Design review of a minibinder against peptide-methionine (R)-S-oxide reductase

The binder covers a surface of peptide-methionine (R)-S-oxide reductase made of loops and short strands rich in aromatic residues and arginines, together with hydrophobic helices near the N-terminus. The target comes from a bilaterian animal, and the binder has 67 residues in three helices and a short tail. All structures and binding effects here come from computation, not measurement.

Target sequence: MKSVNLARKILSNKKLSLIQLPLIIGMGSYISANYSSSFKDTKIFSEAEKPKYKKQLNKEQLKQTLSPIQYEVTQEKGTERPWTGIHLDVKNPGTFKCVVCDQDIFSSKTKFESGSGWPSFYDVVNSDRVNLIEDRSYGMRRIEVACSNCGSHLGHVFDDGPKPTGLRYCINSASLDFKPDVNKN

Starting binder: MSKEDLEYLEKLLDELMKSKPPKGKRKKELKEFKKLLYEAIDEAVEEGLLDKKRAQEFYQKMHMIPV

Predicted complex (target, then binder):
Amino acid sequence: MKSVNLARKILSNKKLSLIQLPLIIGMGSYISANYSSSFKDTKIFSEAEKPKYKKQLNKEQLKQTLSPIQYEVTQEKGTERPWTGIHLDVKNPGTFKCVVCDQDIFSSKTKFESGSGWPSFYDVVNSDRVNLIEDRSYGMRRIEVACSNCGSHLGHVFDDGPKPTGLRYCINSASLDFKPDVNKN
Amino acid sequence: MSKEDLEYLEKLLDELMKSKPPKGKRKKELKEFKKLLYEAIDEAVEEGLLDKKRAQEFYQKMHMIPV
Repeated sequence: MKSVNLARKILSNKKLSLIQLPLIIGMGSYISANYSSSFKDTKIFSEAEKPKYKKQLNKEQLKQTLSPIQYEVTQEKGTERPWTGIHLDVKNPGTFKCVVCDQDIFSSKTKFESGSGWPSFYDVVNSDRVNLIEDRSYGMRRIEVACSNCGSHLGHVFDDGPKPTGLRYCINSASLDFKPDVNKN
Repeated sequence: MSKEDLEYLEKLLDELMKSKPPKGKRKKELKEFKKLLYEAIDEAVEEGLLDKKRAQEFYQKMHMIPV
């Protein structure tokens, strides 16, 4: 109740500046002219294509072993709420793995602070760890990122990321497990 | 939150998805706006004003806002 009242007050007081944000930044379609070309050398599956996966999933078993949010994200292509993921603020060296099949997907070395509310990486550990799939939901063209081993939904990739790749893999924390690097002396 | 408030927020999100990446002060304002929007949407679902499918639509659009 208090959060909703505060949000209404802030939105009411800031309506003009938030409405003017597109106008101030330059209103014209900011459609990344190179969005498709950023992935020129990468297979992007259409929505109609069905990639073949190496691991067959048992969804009834997954409902029992995954938390509700992990299942919603990985199996139903849900998006976790921003700022709630347990891996959002992970700063330790290590590897982020598919929560379903344990495939290595991202290195902590490529994790960066995007301000988006979701864990962000500028690269995968290897291009063969993900499938990129066209997603035209919500009236926009996006590129879905799915685990190449089991097909679980991870998130989306955008071309507004930092050097060296220019990419932002915007990934649901609930799709990942984190394995810290082992320190050896 | 009213139906009119939700329509305004959805229109604003549609414009933000088409905008250039924010810089400086606008980046911080957008981050704060997203946090407040999340709290408002979550409360609206708990109050029965939104179903979970509609809330997902808002989160999906927030996900698309350039950084």

Each candidate is made from the template, the best design up to that point. Residues belong to the binder unless labelled as the target's.

The first candidate is Q60→N/M62→I, in helix 3. Q60 hydrogen-bonds to target T79 and R142, and M62 rests on target W118. The variant is predicted to bind less tightly than the template, and has no reliable placement. Asparagine may be too short for those bonds, or branched isoleucine may fit the tryptophan poorly.

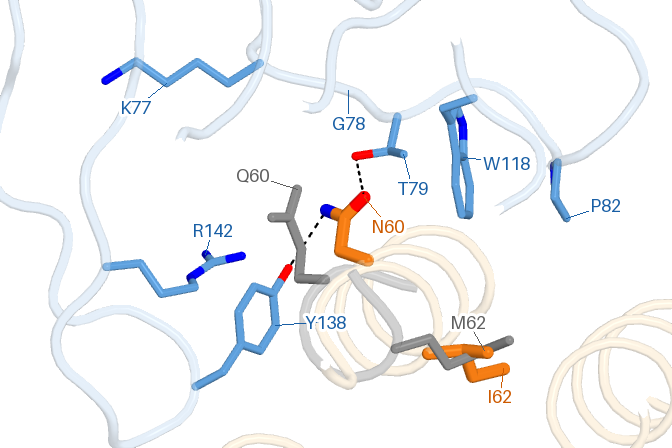
Q60→N/M62→I near target T79, W118 and R142, with old side chains gray, new ones orange and target residues blue. Here and below, any dashes link polar atoms that lie close in one sampled model; some don't hold up in repeat predictions, and the text doesn't count them.

R26→S/L36→M alters helix 2, where R26 lies against target L21 and L36 against target I10. The pair weakens predicted binding and leaves the docking uncertain. Serine lacks arginine's long nonpolar stem and methionine is more flexible than leucine, so either could loosen the hold on the target's helices.

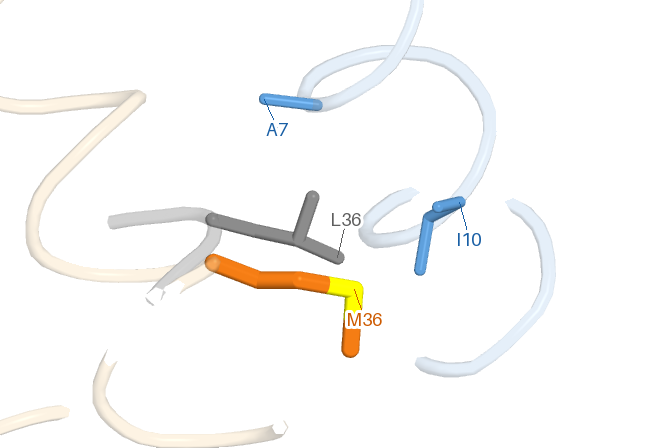
L36→M, laid onto the template's pose, with target A7 and I10.

Y38→L/A40→V also falls in helix 2. Y38 hydrogen-bonds to target R81 and leans on it and target P82, while A40 grazes target A7. The computed change is strongly affinity-enhancing, and this becomes the template. L38 gives up the hydrogen bond but adds target W83 to its contacts, while V40 remains peripheral. Better nonpolar fit at 38 is the likelier explanation, though it is not isolated.

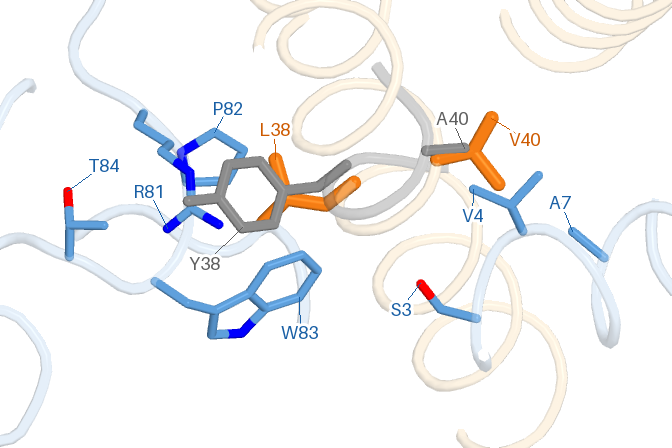
Y38→L/A40→V with target A7, R81, P82 and W83.

L38→F/V67→G changes that leucine and the terminal valine, which nestles against target S114, S116 and R168 and bonds through its backbone to target D160. The predicted consequence for complex formation is a large loss. F38 keeps leucine's partners, but G67 only brushes the valine's site, suggesting that the tail needs a side chain to anchor it.

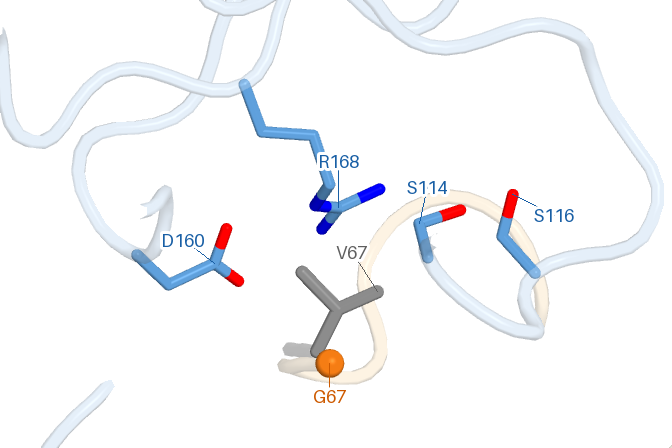
V67→G with target S114, S116, D160 and R168.

P21→W/F33→K replaces a loop proline touching target Y30 and a helix 2 phenylalanine touching target L11. The binder is predicted to rank below the template. It shifts, bringing W21 to target L18 and L21 and K33 to target K15, L16 and L18, and K18 loses its backbone bond to target Y30. Losing proline's rigidity or putting charge among leucines could be responsible.

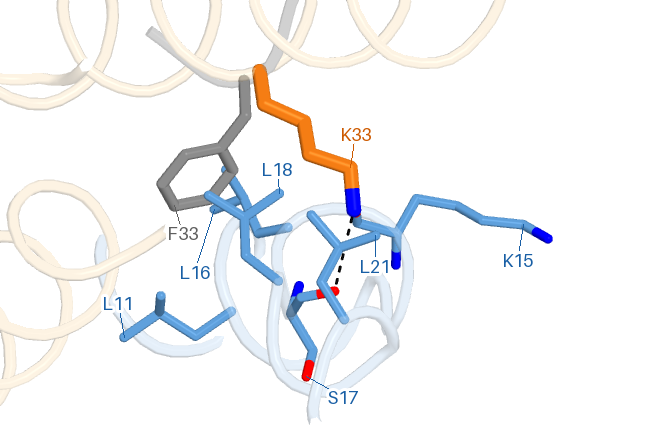
F33→K with target L11, K15, L16 and L18.

E29→Y/E57→K replaces two glutamates, E29 in helix 2 skimming target I24 and E57 in helix 3 resting on target Y138. The variant is predicted to bind more avidly and becomes the template. Y29 meets target Q20, and K57 stays on target Y138. Elsewhere L16 gains target I24, and H63 gains target R142 and F158. Tyrosine may suit this largely hydrophobic stretch better than an acid does, but neither substitution is tested alone.

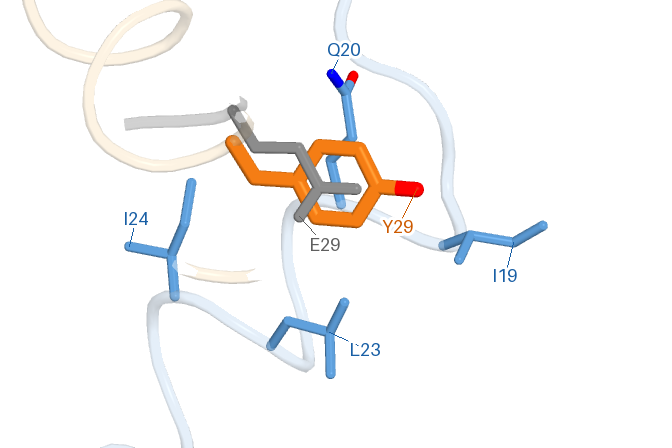
E29→Y with target Q20, L23 and I24.

In D5→Y/I65→H, D5 of helix 1 has no lasting target contact, and I65 in the tail only skirts target D160 and R168. The variant is predicted to bind much less tightly, with no dependable pose. Such sparse contacts do not explain the result.

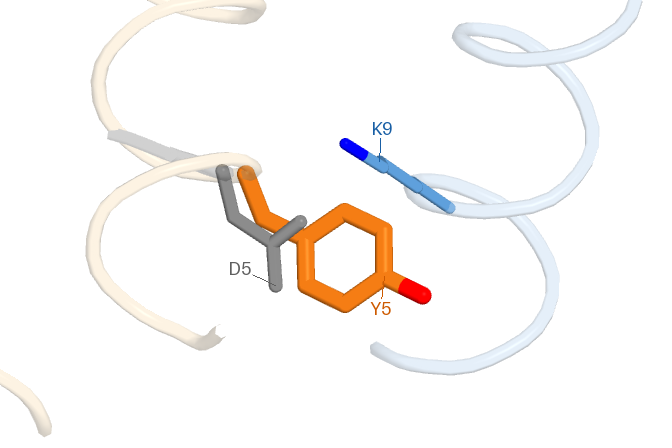
D5→Y, laid onto the template's pose, with target K9.

K18→T/P66→R changes the end of helix 1, lightly touching target S29 and Y30, and the tail, lightly touching target D160 and R168. Together they weaken modelled binding. T18 reaches target M140 and R66 forms a salt bridge with target D159, but position 63 loses its bonds to target R142 and R168. The proline may help keep this end of the chain in register.

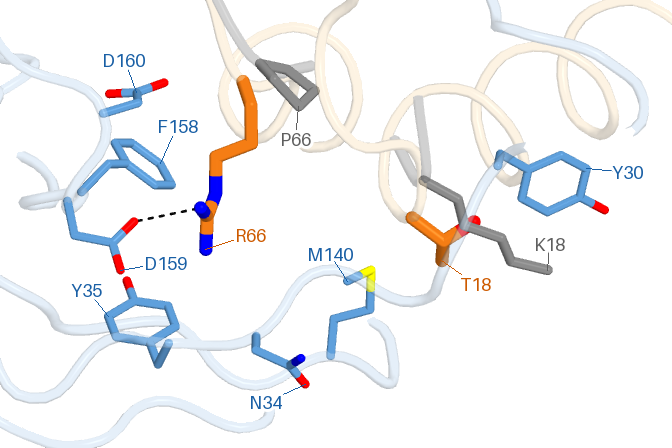
P66→R/K18→T with target Y30, M140, D159 and D160.

L38→F/Y59→R changes two residues that share target R81 and P82, with Y59 also covering target T79. The prediction is strongly affinity-reducing, and no convincing complex forms. Arginine at 59 could repel target R81, although F38 now appears in two poor candidates and may contribute.

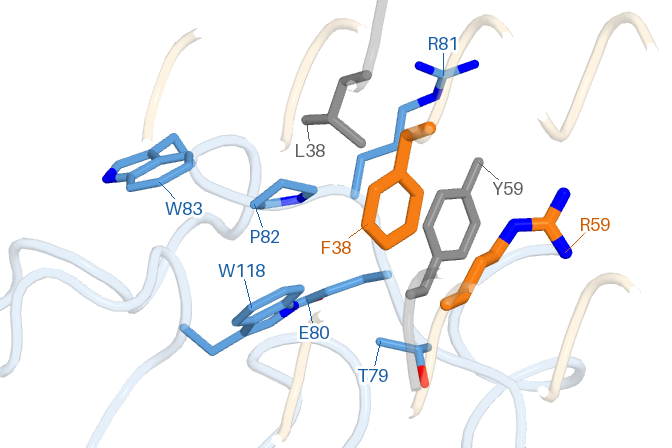
L38→F/Y59→R with target T79, R81, P82 and W83.

Q56→D/M64→E puts two acids in helix 3. Q56 hydrogen-bonds to the backbone of target T79, and M64 lies among target M140, R142 and F158. The computed effect on complex formation is a large loss. D56 drops that bond and approaches the like charge of target E72. E64 forms a salt bridge with target R142 but leaves target M140, probably a poor trade in a partly hydrophobic site.

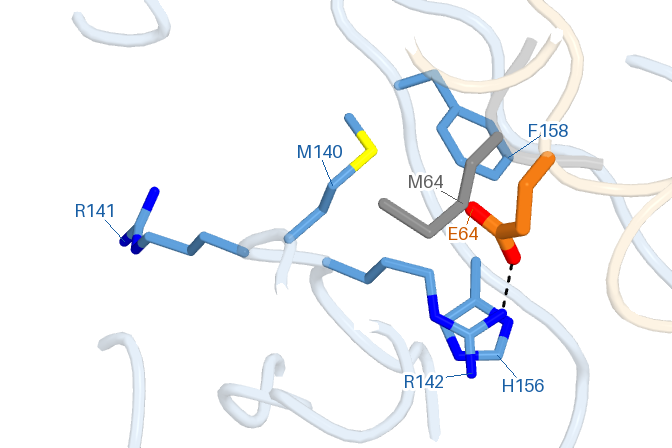
M64→E with target M140, R142 and F158.

E43→D/V67→A shortens a helix 2 residue with no regular target partner, and the valine held by target S114, D160 and R168. The binder is predicted to rank far below the template. In a shifted pose D43 pairs with target R8, while A67 makes only glancing contacts. As with glycine, a small residue seems unable to hold the tail.

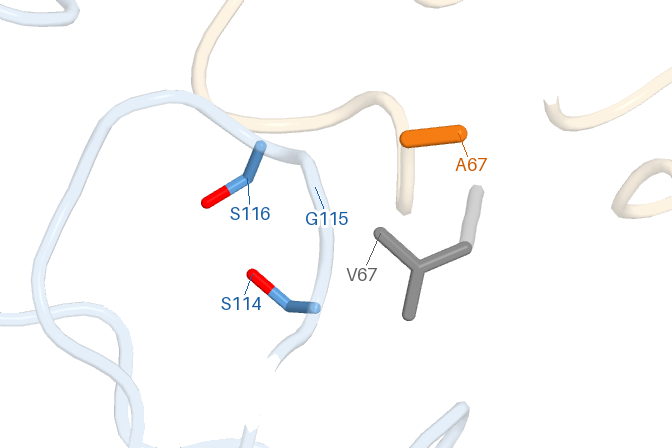
V67→A with target S114, G115 and S116, the template laid onto the new pose.

Q56→E/M62→F replaces the glutamine bonded to target T79 and the methionine spanning target P82 and W118. The variant is expected to bind less avidly. E56 keeps the backbone bond and touches target G78, while F62 retains only target W118. An acid in the neighbourhood of target E72, or a rigid ring replacing adaptable methionine, may account for the decline.

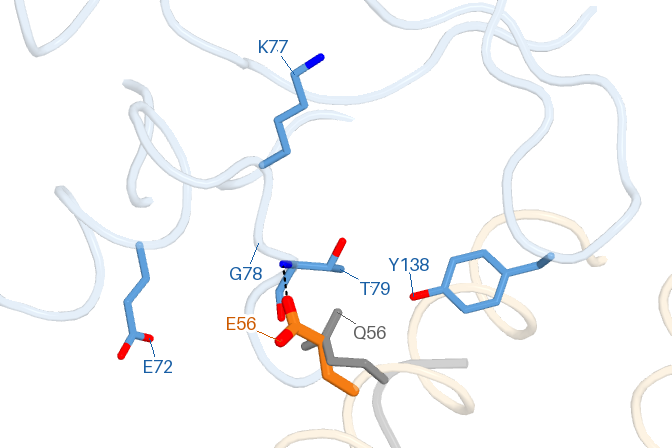
Q56→E with target E72, G78 and T79.

P66→I/V67→N changes the tail, where P66 sits loosely by target D160 and R168 and V67 engages both, along with target S114. The variant is predicted to bind far less tightly and cannot be placed with confidence. Asparagine is close to valine in size, so nonpolar character may matter too, though the missing proline confounds this.

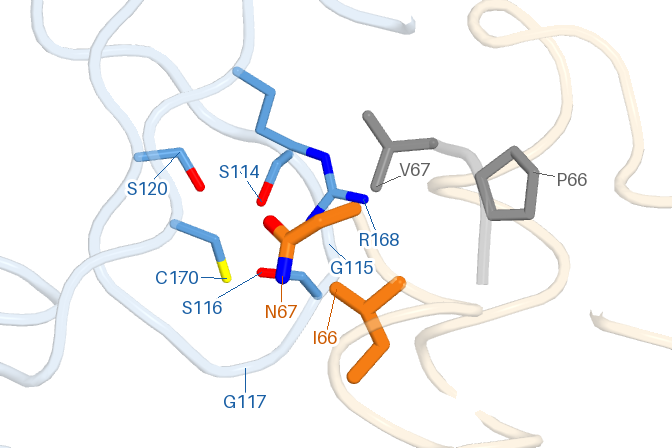
V67→N/P66→I, laid onto the template's pose, with target S114, S116 and R168.

Y59→E/M64→P removes the tyrosine over target T79, R81 and P82 and the methionine against target M140, R142 and F158. This greatly weakens predicted binding, and the pose is unresolved. Both sites lose nonpolar surface, and proline probably distorts the end of helix 3.

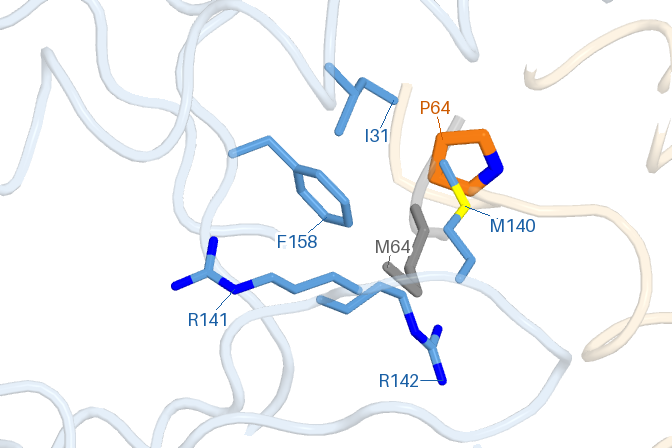
M64→P with target M140, R142 and F158.

K20→R/V40→A changes a loop lysine grazing target S29 and a valine with no consistent target contact. The computed change is about affinity-neutral, so the template stays. The binder shifts, and R20 pairs with target D159 while Q60 loses its bonds to target T79 and R142, perhaps cancelling the benefit. A40 also lacks a partner, hinting that L38 drove the earlier gain.

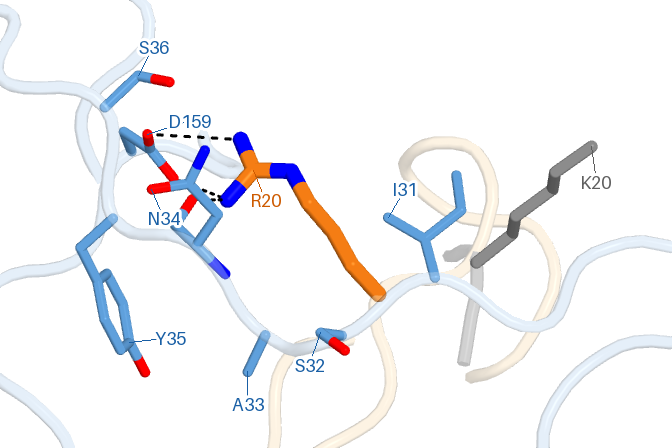
K20→R with target N34, Y35 and D159.

H63→K/P66→K alters the lightly engaged proline and a histidine near the end of helix 3. H63 sits among target W118, H156, F158 and C170, bonding to target R142 and, through its backbone, to target R168. The predicted result for complex formation is a large loss. The binder docks differently, with K63 disengaged and K66 just reaching target S114. An aromatic pocket flanked by arginines plausibly rejects lysine's charge.

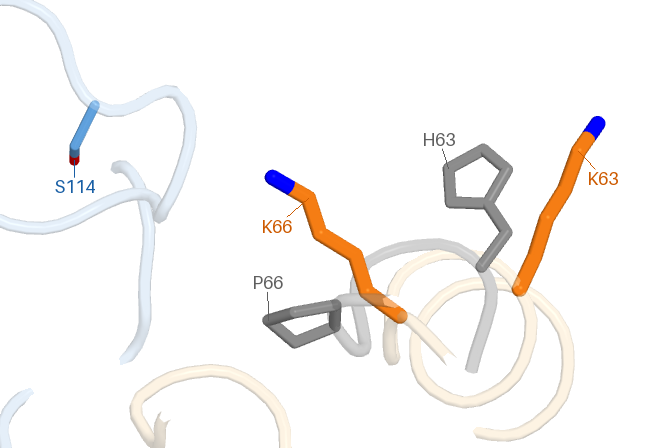
H63→K/P66→K with target S114, the template laid onto the new pose.

E39→K/H63→A changes the same histidine and a helix 2 glutamate without a stable target contact. The binder is predicted to rank far above the template and replaces it. K39 touches target S3, A63 keeps target W118 and the backbone bond to target R168, and Y59 now reaches target W118 too. Alanine may relieve the cost of burying a polar ring while favoring the helix, but K39 could share the credit.

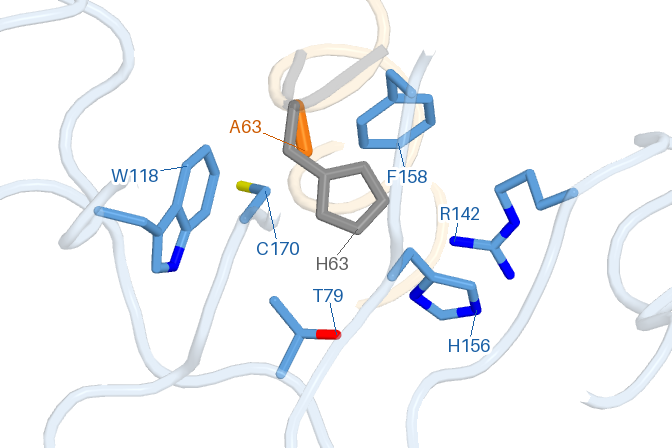
H63→A with target W118, R142, H156 and F158.

Q60→Y/A63→L enlarges the glutamine bonded to target T79 and R142 and the alanine on target W118. The variant is predicted to bind about as well as the template, which is kept. In a shifted pose, Y60 bonds to target D135 instead, and L63 fills the pocket by target H156, F158 and C170. Lost contacts from K18 and P21 to target Y30 may offset that packing.

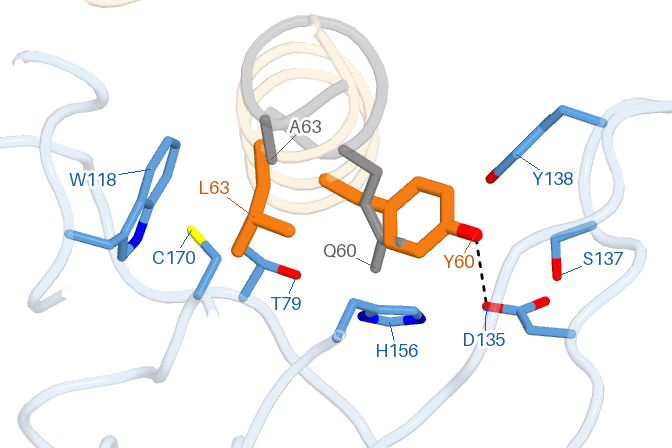
Q60→Y/A63→L with target W118, D135, Y138 and H156.

The best design overall carries E29→Y/Y38→L/E39→K/A40→V/E57→K/H63→A. It is predicted to bind far better than the starting binder, with a confidently modelled interface.

Final binder: MSKEDLEYLEKLLDELMKSKPPKGKRKKYLKEFKKLLLKVIDEAVEEGLLDKKRAQKFYQKMAMIPV

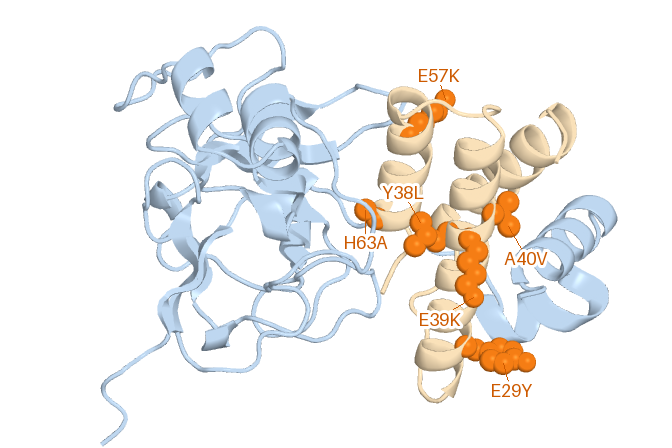
The final complex, with the target pale blue, the binder pale orange and side chains that differ from the start as orange spheres.

Because substitutions came in pairs, preferences at single positions remain inferences. The predictions favor an interface carried by helix 3, the tail and the middle of helix 2. Around target R81, P82, W83 and W118, they favor leucine at 38, tyrosine at 59 and methionine at 62. Neutral glutamines at 56 and 60 supply hydrogen bonds to target T79, with Q60 also reaching target R142. Position 63 appears to suit an uncharged aliphatic residue, either alanine or, alongside Y60, leucine. M64 covers target M140 and F158, and P66 and V67 appear to seat the tail. Toward the target's N-terminus, P21, Y29 and F33 provide ring contacts with target Y30, I24 and I10, respectively.

The predictions disfavor acids at 56, charge at 33, 59, 63 or 64, proline at 64, and a small or polar residue at 67. A new salt bridge is no sign of progress in itself, since no candidate whose substituted residue forms one improves predicted binding.